Client: The chemical problem here is a mixed surface. The target offers greasy side chains such as F205, L211 and I235, but charged ones, K202, D238, E258 and R268, sit around them, and backbone polar groups near P236 also want partners. A binder has to cover the grease without stranding the charges. The target is the ATPase component of an ABC transporter associated with urea carboxylase, the subunit type that spends ATP to drive transport.

Target sequence: MALLELKNIEKHYGDQVVLERLNVSVEEGEFVSIVGASGCGKTTFLKMLLGTESATKGEFLLDGQPISQEPDAQRGVVFQRYSVFPHLTVIGNVMLAEEFSTARWLGRVWGKKRHDIRERARAMLDQVGLLPAQNKYPHQLSGGMQQRLALAQALMKQPRILLLDEPFGALDPGIRNEMHLLISDLWERHRLTIFMITHDLKEGFSLGSRLWVFDKVRHDPQAPDRWGASITYDIPLDKKPAGKAPLNPALSQRENPELDQYPLLRERVRAS

Starting binder, a 65-residue minibinder: MLSKEDEERLLKQMKNFKKLMKIARKEGYSEEELEEMRERMIRILKRRFPDAEDEVFEEFDKSLN

The two are predicted to dock like this:
Amino acid sequence: MALLELKNIEKHYGDQVVLERLNVSVEEGEFVSIVGASGCGKTTFLKMLLGTESATKGEFLLDGQPISQEPDAQRGVVFQRYSVFPHLTVIGNVMLAEEFSTARWLGRVWGKKRHDIRERARAMLDQVGLLPAQNKYPHQLSGGMQQRLALAQALMKQPRILLLDEPFGALDPGIRNEMHLLISDLWERHRLTIFMITHDLKEGFSLGSRLWVFDKVRHDPQAPDRWGASITYDIPLDKKPAGKAPLNPALSQRENPELDQYPLLRERVRAS
Amino acid sequence: MLSKEDEERLLKQMKNFKKLMKIARKEGYSEEELEEMRERMIRILKRRFPDAEDEVFEEFDKSLN
């Protein structure tokens, strides 16, 4: 059964048609890269996946059920860089991400539960390569380190779906390559379903298991202003969905067959 | 030999890759970047369709230039 299914989706804002004729299904563990011109409805699609917008027509199904219109930590986690508390350390910020999802009172957690959250936060920081910086404050982090912190915060909620909106846009080329490796590692390790919006076609083609191209495909001589964007191309790539990963995630990271096609990438993973 | 279903999937993906290459050229990627994309497209097809003959991939490769 598909994780996500869109059946004849349209999205309108008044008389403006933003999205039309969306017919697609996504399996659990896919990494879908989304490209297209600015303003072609990619952000609108993300909002519908989050549940903050509803489709005007058609069915938008998650696990075979109409998608929830309310936030759900398992079904619609947005990757955003908005919950940084400058007065807390790196580890404090990561712990707080889980504390908000599990406790009613800010900062009020049980002694054993707080210890468990701290250990999970340290493990997450290790996975994103920030453990040595756990006692630093956000302003002491480089741009790449801040991006790693944002990923750690998002993953503490144990999402099934991770949404990345232009995650590499402000990064220098060398840091960008490191983040590509990190995102791929987290995808495999956490068996995530990822949707990543990027304006860089080469980046979208190089990452993940599937590429969607959003574009306006229809013209109607009688109503030319009623065009919406659709998924013009739905292109499988050579990576397999993460939900079908090997029995041992640590061994699969060391022996990932996808890395055999990218010698430089394979050498970096082995060195780290 | 490919099954009829796999042959249709291969042809569809080759068609989609040709359109993607046209988009990349229109957006002004360098010849080096286009070459990297072309080589990756060929590797993807070979990995997904290992039973296809090498001549098919060679013809497709030429069609991308």

Consultant: One caution applies throughout: both the structures and the judgements of better or worse are computed from predicted complexes and their interfaces, not measured at the bench.

Client: Then take the starting design as the parent sequence. On the binder's second helix, I44 lies against the target's F205, L237 and D238, while R47 only grazes D238. Is I44L/R47A predicted to be harmful or helpful to the complex with the target?

Consultant: Harmful, by the prediction, so the parent sequence stays. The model no longer settles on a reliable placement for the binder, so there are no new contacts to read. Leucine is as greasy as isoleucine but branches differently, which may fit this spot less well. The loss of R47 could also contribute.

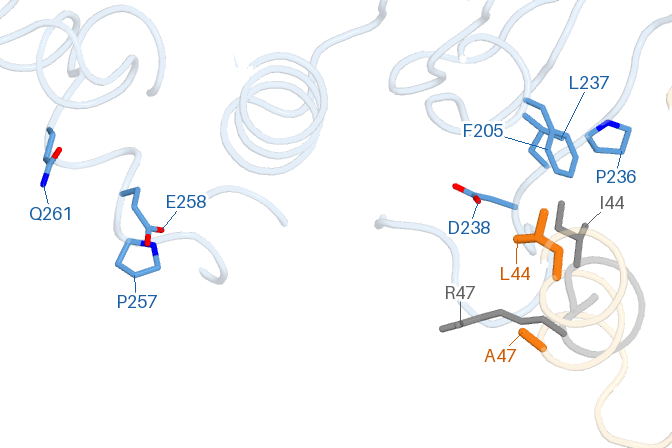
Close-up of I44L/R47A near the target's F205, L237, D238 and E258, with the old side chains gray, the new ones orange and the target's residues blue. Only one of the repeated predictions is pictured each time, with dashes for its possible hydrogen bonds; the discussion ignores those that don't recur across predictions.

Client: Now I44V alone, at the same spot against F205, L237 and D238. My colleague thinks this mutant binds the target more poorly than the parent sequence. Does the prediction agree?

Consultant: Yes, your colleague's view matches the prediction, and I44 is kept. Again the modelled placement is too uncertain to give contacts. Valine is slightly smaller than isoleucine, so it probably fills the space beside F205 less completely.

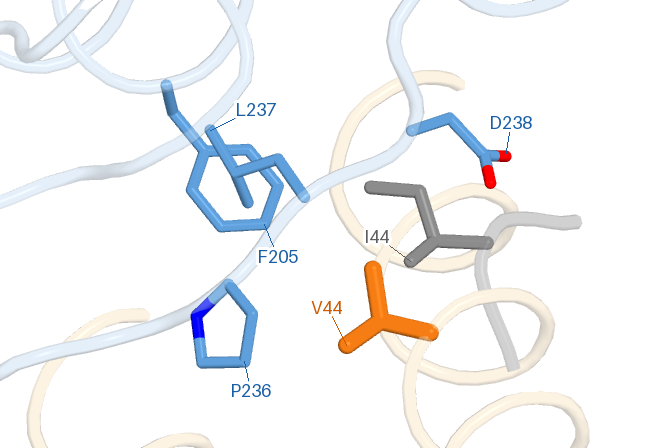
Close-up of I44V near the target's F205, P236, L237 and D238.

Client: Evaluate I44R, which puts a long, charged side chain where I44 meets F205, L237 and D238: better binder, worse binder, or equivalent?

Consultant: A much worse binder, as predicted, and the parent sequence is unchanged. No dependable arrangement emerges for this mutant either. The likely reason is that arginine's charge is poorly suited to a place beside F205 and L237, even with the acidic D238 nearby.

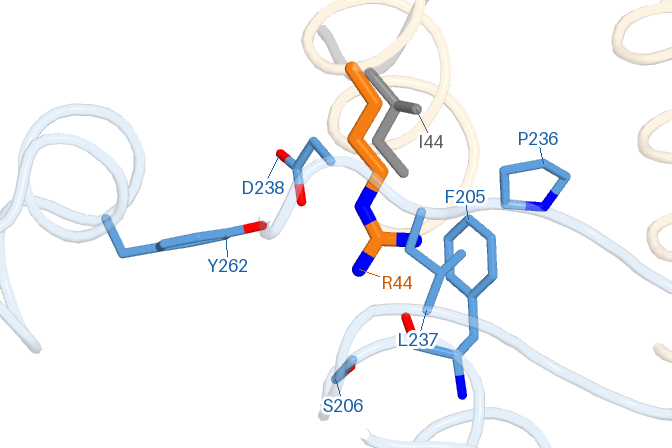
Close-up of I44R, laid onto the earlier design's pose, near the target's F205, L237, D238 and Y262.

Client: Turn to the first helix, where the binder's N16 rests on the target's I235. Determine whether predicted binding rises after N16D.

Consultant: Yes, it is predicted to rise, and D16 enters the parent sequence. D16 touches Y233 as well as I235, and the binder's R40 gains a hydrogen bond to the backbone of S206. Asparagine and aspartate are close in size, so the added negative charge is the main change, but these contacts don't show how it helps.

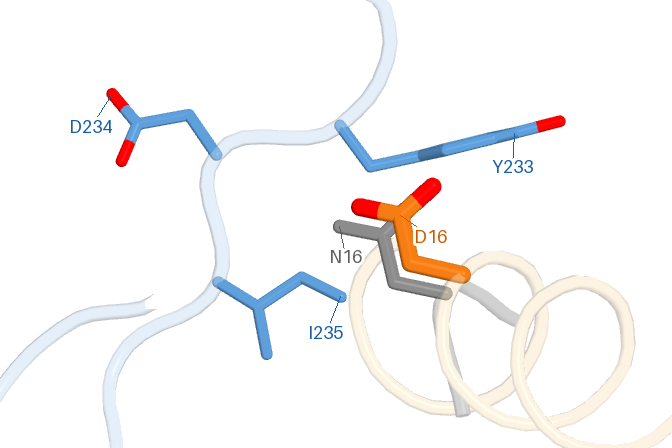
Close-up of N16D near the target's Y233, D234 and I235.

Client: Next, E7A/K19G, also on the first helix. E7 has no steady partner on the target, and K19 lies against Y233. How is this double mutant predicted to alter the interaction?

Consultant: The interaction is predicted to be enhanced, and both mutations are carried forward. The binder shifts its pose: A7 now meets the target's L265, as does the binder's L10, while G19 keeps only a faint touch on Y233. A small, uncharged alanine probably suits greasy L265 better than glutamate would. The two mutations were not separated, so neither earns the credit alone.

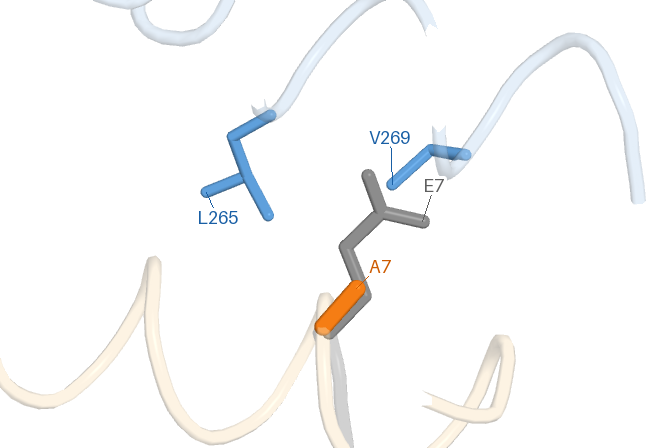
Close-up of E7A near the target's L265 and V269, with the old binder laid onto the new pose.

Client: From that parent, consider E8V/M14L/G19V/E59M. E8 has no steady contact, M14 and E59 both rest on the target's Y262, and G19 just reaches Y233. What is the expected outcome relative to the parent sequence?

Consultant: Likely much impaired, so none of the four is kept. The prediction loses a trustworthy pose, and with it any view of what the new side chains do. Nothing here shows which mutation is responsible.

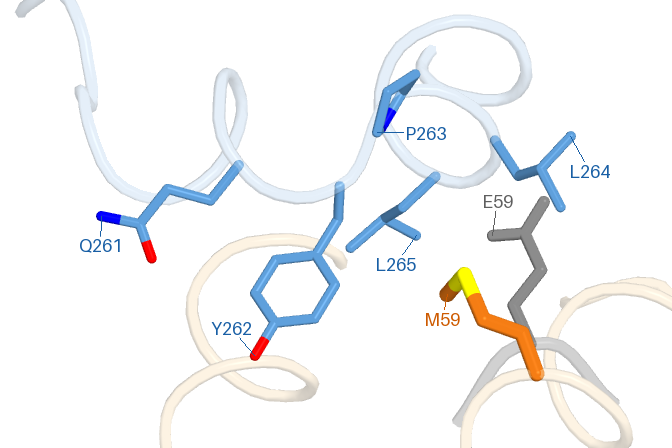
Close-up of E59M near the target's Q261, Y262, L264 and L265.

Client: Take E8M/M14R/F17Q/Y29Q. E8 again lacks a steady partner and M14 sits on Y262. F17 covers F205 and I235, and Y29, in the loop between helices, hydrogen-bonds to D200 and to the backbone of L201 and K202 while lying against those last two. Is the set predicted to be harmful or helpful?

Consultant: Neither; it is predicted to be roughly neutral, and the parent sequence stands. The pose shifts. M8 reaches N256, R14 finds nothing steady, Q17 only brushes I235, and Q29 keeps just its contact with K202. Meanwhile the binder's first two residues gain backbone hydrogen bonds, M1 to R270 and L2 to the backbone of R268. Those gains may offset the losses, though the balance can't be assigned to any one mutation.

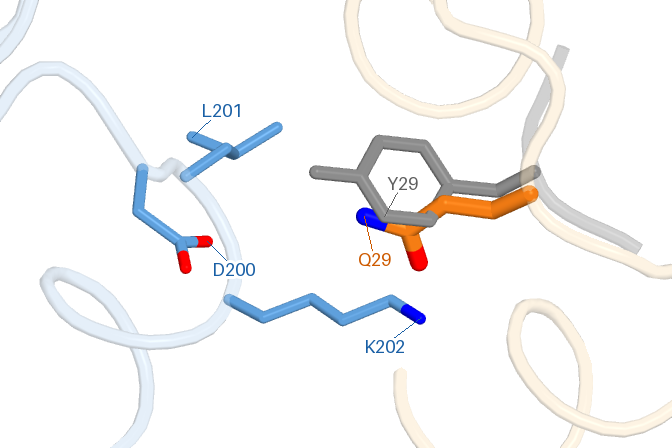
Close-up of Y29Q near the target's D200, L201 and K202.

Client: Back to the second helix with I44V/E59Q. I44 still touches F205, L237 and D238, and E59, on the third helix, touches Y262. My colleague expects weaker binding than the parent sequence. Is that what is predicted?

Consultant: Yes, weaker binding is predicted, and neither mutation is adopted. V44 keeps only L237, while Q59 stays on Y262. New contacts appear elsewhere, including a salt bridge from the binder's K18 to E258, but they evidently don't compensate. The smaller valine losing F205 is a plausible cause, though this pair alone can't prove it.

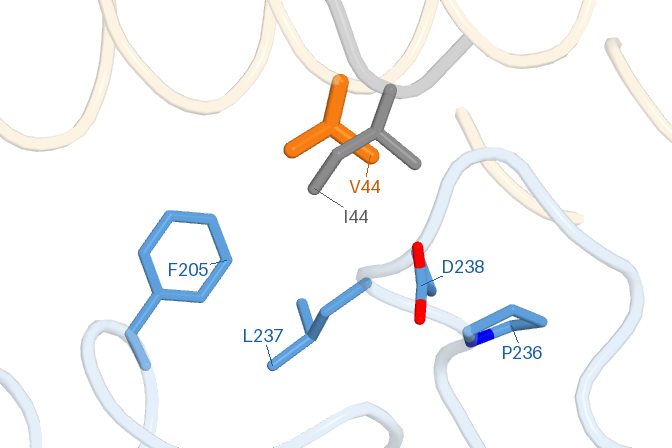
Close-up of I44V, from the I44V/E59Q mutant, near the target's F205, P236, L237 and D238.

Client: Then separate them. Evaluate I44V by itself in this same parent, with the same starting contacts: better binder, worse binder, or equivalent?

Consultant: Worse binder, by prediction, so I44 remains. Valine again holds L237 but not F205 or D238. Hydrogen bonds from R47 to the backbone of L237 and from E59 to the backbone of L264 don't rescue it. Valine alone is therefore enough to lower the prediction here, which fits the idea that it covers too little.

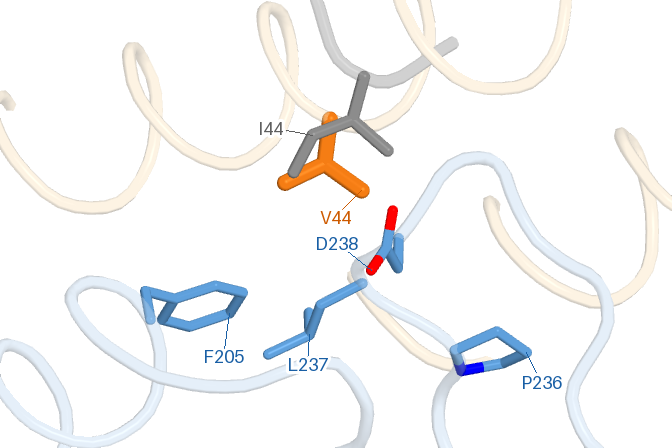
Close-up of I44V alone near the target's F205, P236, L237 and D238.

Client: K18 on the first helix hydrogen-bonds to the target's Q261. Determine whether predicted binding rises after K18R.

Consultant: No, it is predicted to stay flat, and K18 is retained. R18 forms a salt bridge with E258 and also hydrogen-bonds to and lies against Y262. Both side chains are long and positively charged, so the exchange probably preserves most of what matters beside E258.

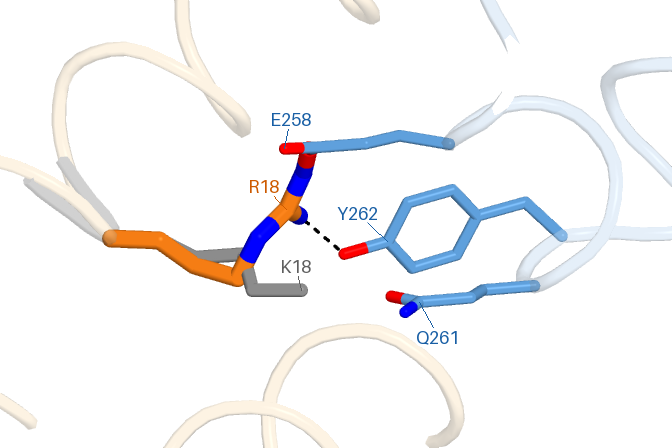
Close-up of K18R near the target's E258, Q261 and Y262.

Client: Now K18R/Y29F/M41Q/I44V together. K18 bonds to Q261; Y29 has its hydrogen bonds to D200 and the backbone of L201 and K202; M41 rests on F205; I44 touches F205, L237 and D238. How is the interaction predicted to change?

Consultant: It is predicted to be greatly enhanced, and all four mutations join the parent sequence. The pose shifts. R18 pairs with E258 and bonds to Q261 and Y262. F29 gives up the hydrogen bonds but still covers L201 and K202. Q41 hydrogen-bonds to the backbone of P236, and V44 now touches P236, L237 and D238. Elsewhere, D16 bonds to the backbone of D234, while Q13 loses its bond to the backbone of P236. Polar glutamine probably suits that backbone better than methionine could. K18R alone was flat and I44V alone was worse, so the gain depends on Y29F, M41Q or the combination; which one is unresolved.

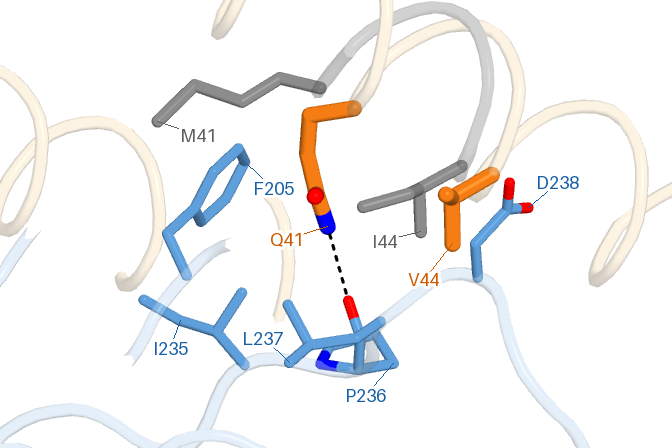
Close-up of I44V and M41Q near the target's F205, I235, P236, L237 and D238.

Client: On that new parent, E8M/D16K/E33F/S63A. E8 only skims S252, D16 touches Y233 and bonds to the backbone of D234, E33 forms a salt bridge with K202, and S63 grazes Y262. What is the expected binding outcome?

Consultant: Likely far worse than the parent sequence, which is left as it was. No credible pose survives. Phenylalanine cannot pair with the positive charge of K202 as E33 does, which may be part of the reason, but D16K or another member of the set may matter as much.

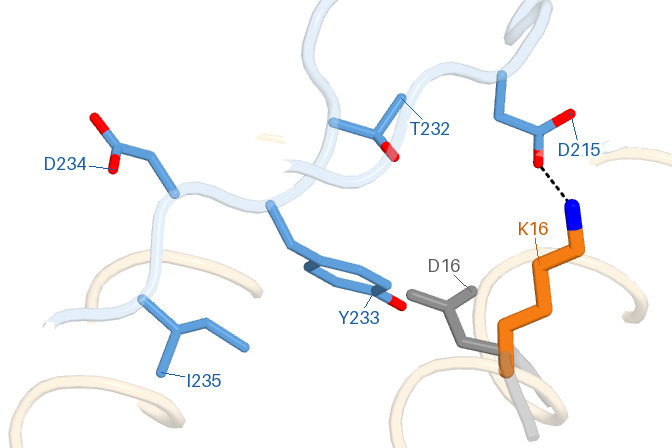
Close-up of D16K near the target's D215, Y233, D234 and I235.

Client: Consider L2A/L11Q/E33L/Q41R. L2 lightly touches L265 and R268. L11 covers N256, E258, L259, Y262 and L265. E33 pairs with K202, and Q41 bonds to the backbone of P236. Is this predicted to be harmful or helpful?

Consultant: Harmful, and strongly so in the prediction; all four are dropped. The modelled arrangement is again unreliable. Leucine, like phenylalanine, cannot answer the charge of K202, a reason consistent with both mutants that replace E33, although neither isolates it.

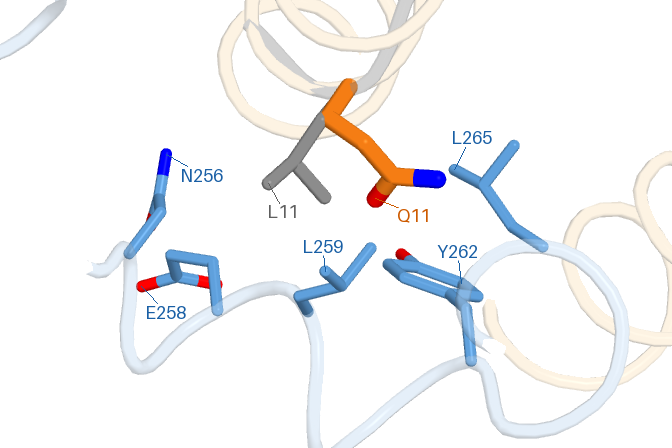
Close-up of L11Q, laid onto the earlier design's pose, near the target's N256, E258, L259, Y262 and L265.

Client: L11K/E59Q, then. L11 has the broad contact just described, and E59 touches Y262 and L264 and hydrogen-bonds to the backbone of L264 and L265. My colleague says this mutant must bind more poorly. Is that the prediction?

Consultant: No, binding is predicted to be comparable, and the parent sequence is kept. Yet the pose shifts, and neither K11 nor Q59 holds a steady contact. The binder's A7, M14 and K15 also lose theirs with V269, Y262 and E258. The contacts don't explain why so much loss carries so little predicted cost.

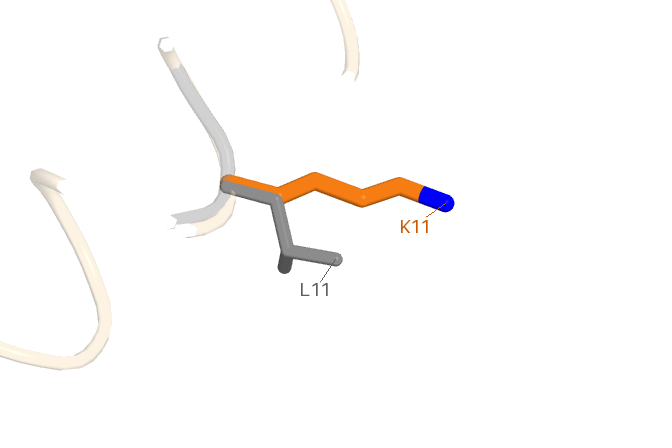
Close-up of L11K, with the old binder laid onto the new pose and no target residue close enough to be drawn.

Client: Evaluate R9Q/L11A. R9 has no steady contact, and L11 has the same broad one: better binder, worse binder, or equivalent?

Consultant: Equivalent, as predicted, so the parent sequence does not change. Q9 comes just within reach of N248 and P249. A11 keeps E258 and L259, and the binder's A7 and L10 both meet L265. Alanine is smaller but still nonpolar, so partial coverage plus those neighbouring contacts may be sufficient.

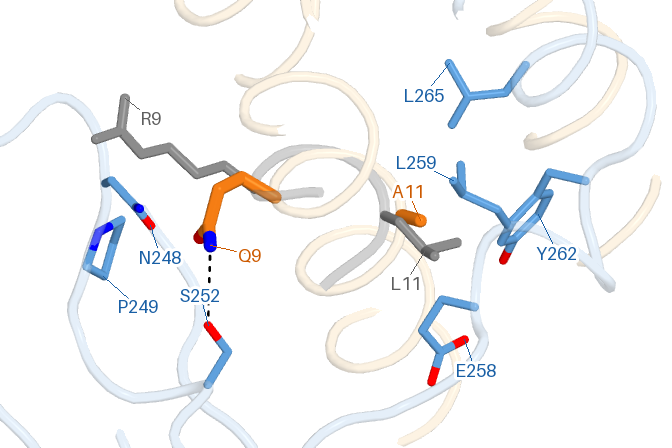
Close-up of L11A/R9Q near the target's N248, P249, E258, L259 and L265.

Client: And L2S/K4M/L11N/M37I? L2 lightly touches L265 and R268, K4 lies on V269, L11 has its broad contact, and M37 covers F205. Determine whether predicted binding rises.

Consultant: No, it is predicted to fall, and none of the four is kept. S2, M4 and N11 have no steady contacts, while I37 still covers F205. The pose shifts; F17 gains I235 and F29 gains F205, but A7, M14 and K15 lose their partners. L11K/E59Q lost those same three contacts at no predicted cost, so they don't explain the fall, and no single mutation can be blamed.

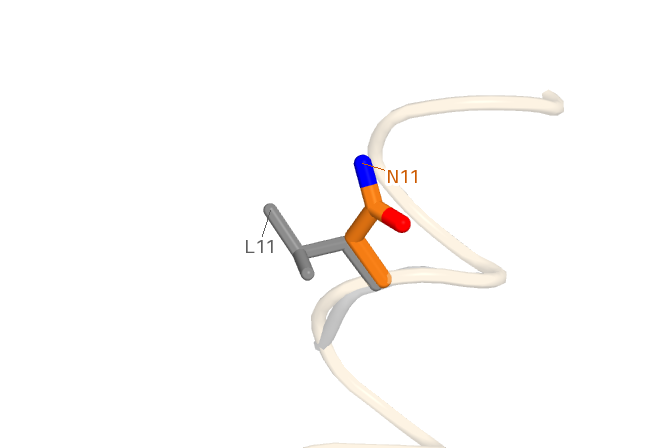
Close-up of L11N, with the old binder laid onto the new pose and no target residue close enough to be drawn.

Client: Which sequence is best overall, then?

Consultant: The parent created by K18R/Y29F/M41Q/I44V, which also carries N16D and E7A/K19G. It is predicted to be far better than the starting design, with a confidently modelled interface. Whether it truly binds is unknown.

Best design: MLSKEDAERLLKQMKDFRGLMKIARKEGFSEEELEEMRERQIRVLKRRFPDAEDEVFEEFDKSLN

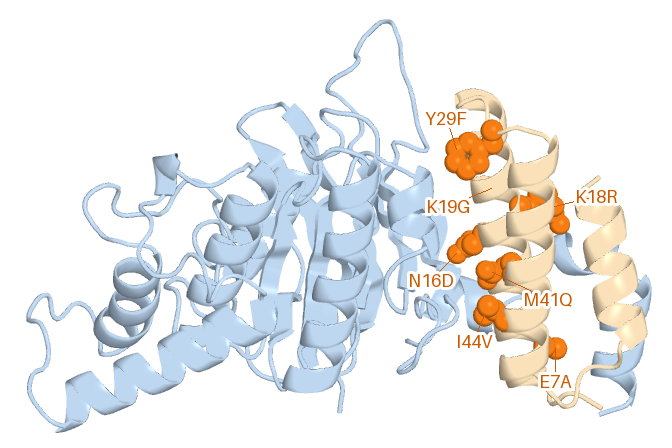
The whole final complex, with the target pale blue, the binder pale orange and the side chains that differ from the start shown as orange spheres.

Client: What does this target want from a binder?

Consultant: The predictions favor a greasy core with charges placed around it. In the best design, L20 covers L201, F205, L211 and I235, while F17 and M37 rest on F205. L20 was never varied, so its importance is inferred from contacts alone.

Position 44 wants a modest, nonpolar side chain. Arginine there is predicted to be very damaging. Valine is worse by itself but acceptable beside K18R, Y29F and M41Q, so the best size depends on the surroundings.

Around that core, matched polarity is favored. Position 16 prefers aspartate to asparagine, the clearest single-residue gain; lysine appears only in a mutant that fails badly. Glutamate at 33 faces K202, and both sets that replace it with a greasy residue fare far worse, so keeping it is prudent though not proven necessary. Position 18 wants a long positive side chain near E258, and lysine or arginine serves. Glutamine at 41 and phenylalanine at 29 belong to the best combination, but their separate worth is unknown.

Contact count can mislead. L11 touches five target residues, yet its replacement by lysine or alanine, each with one other mutation, is predicted to cost little. The sets containing glutamine or asparagine there do worse, but their other mutations cloud the comparison.

So the predictions favor keeping charge away from position 44, preserving the acids at 16 and 33, and testing mutations both singly and together, because the same valine can look poor in one setting and acceptable in another.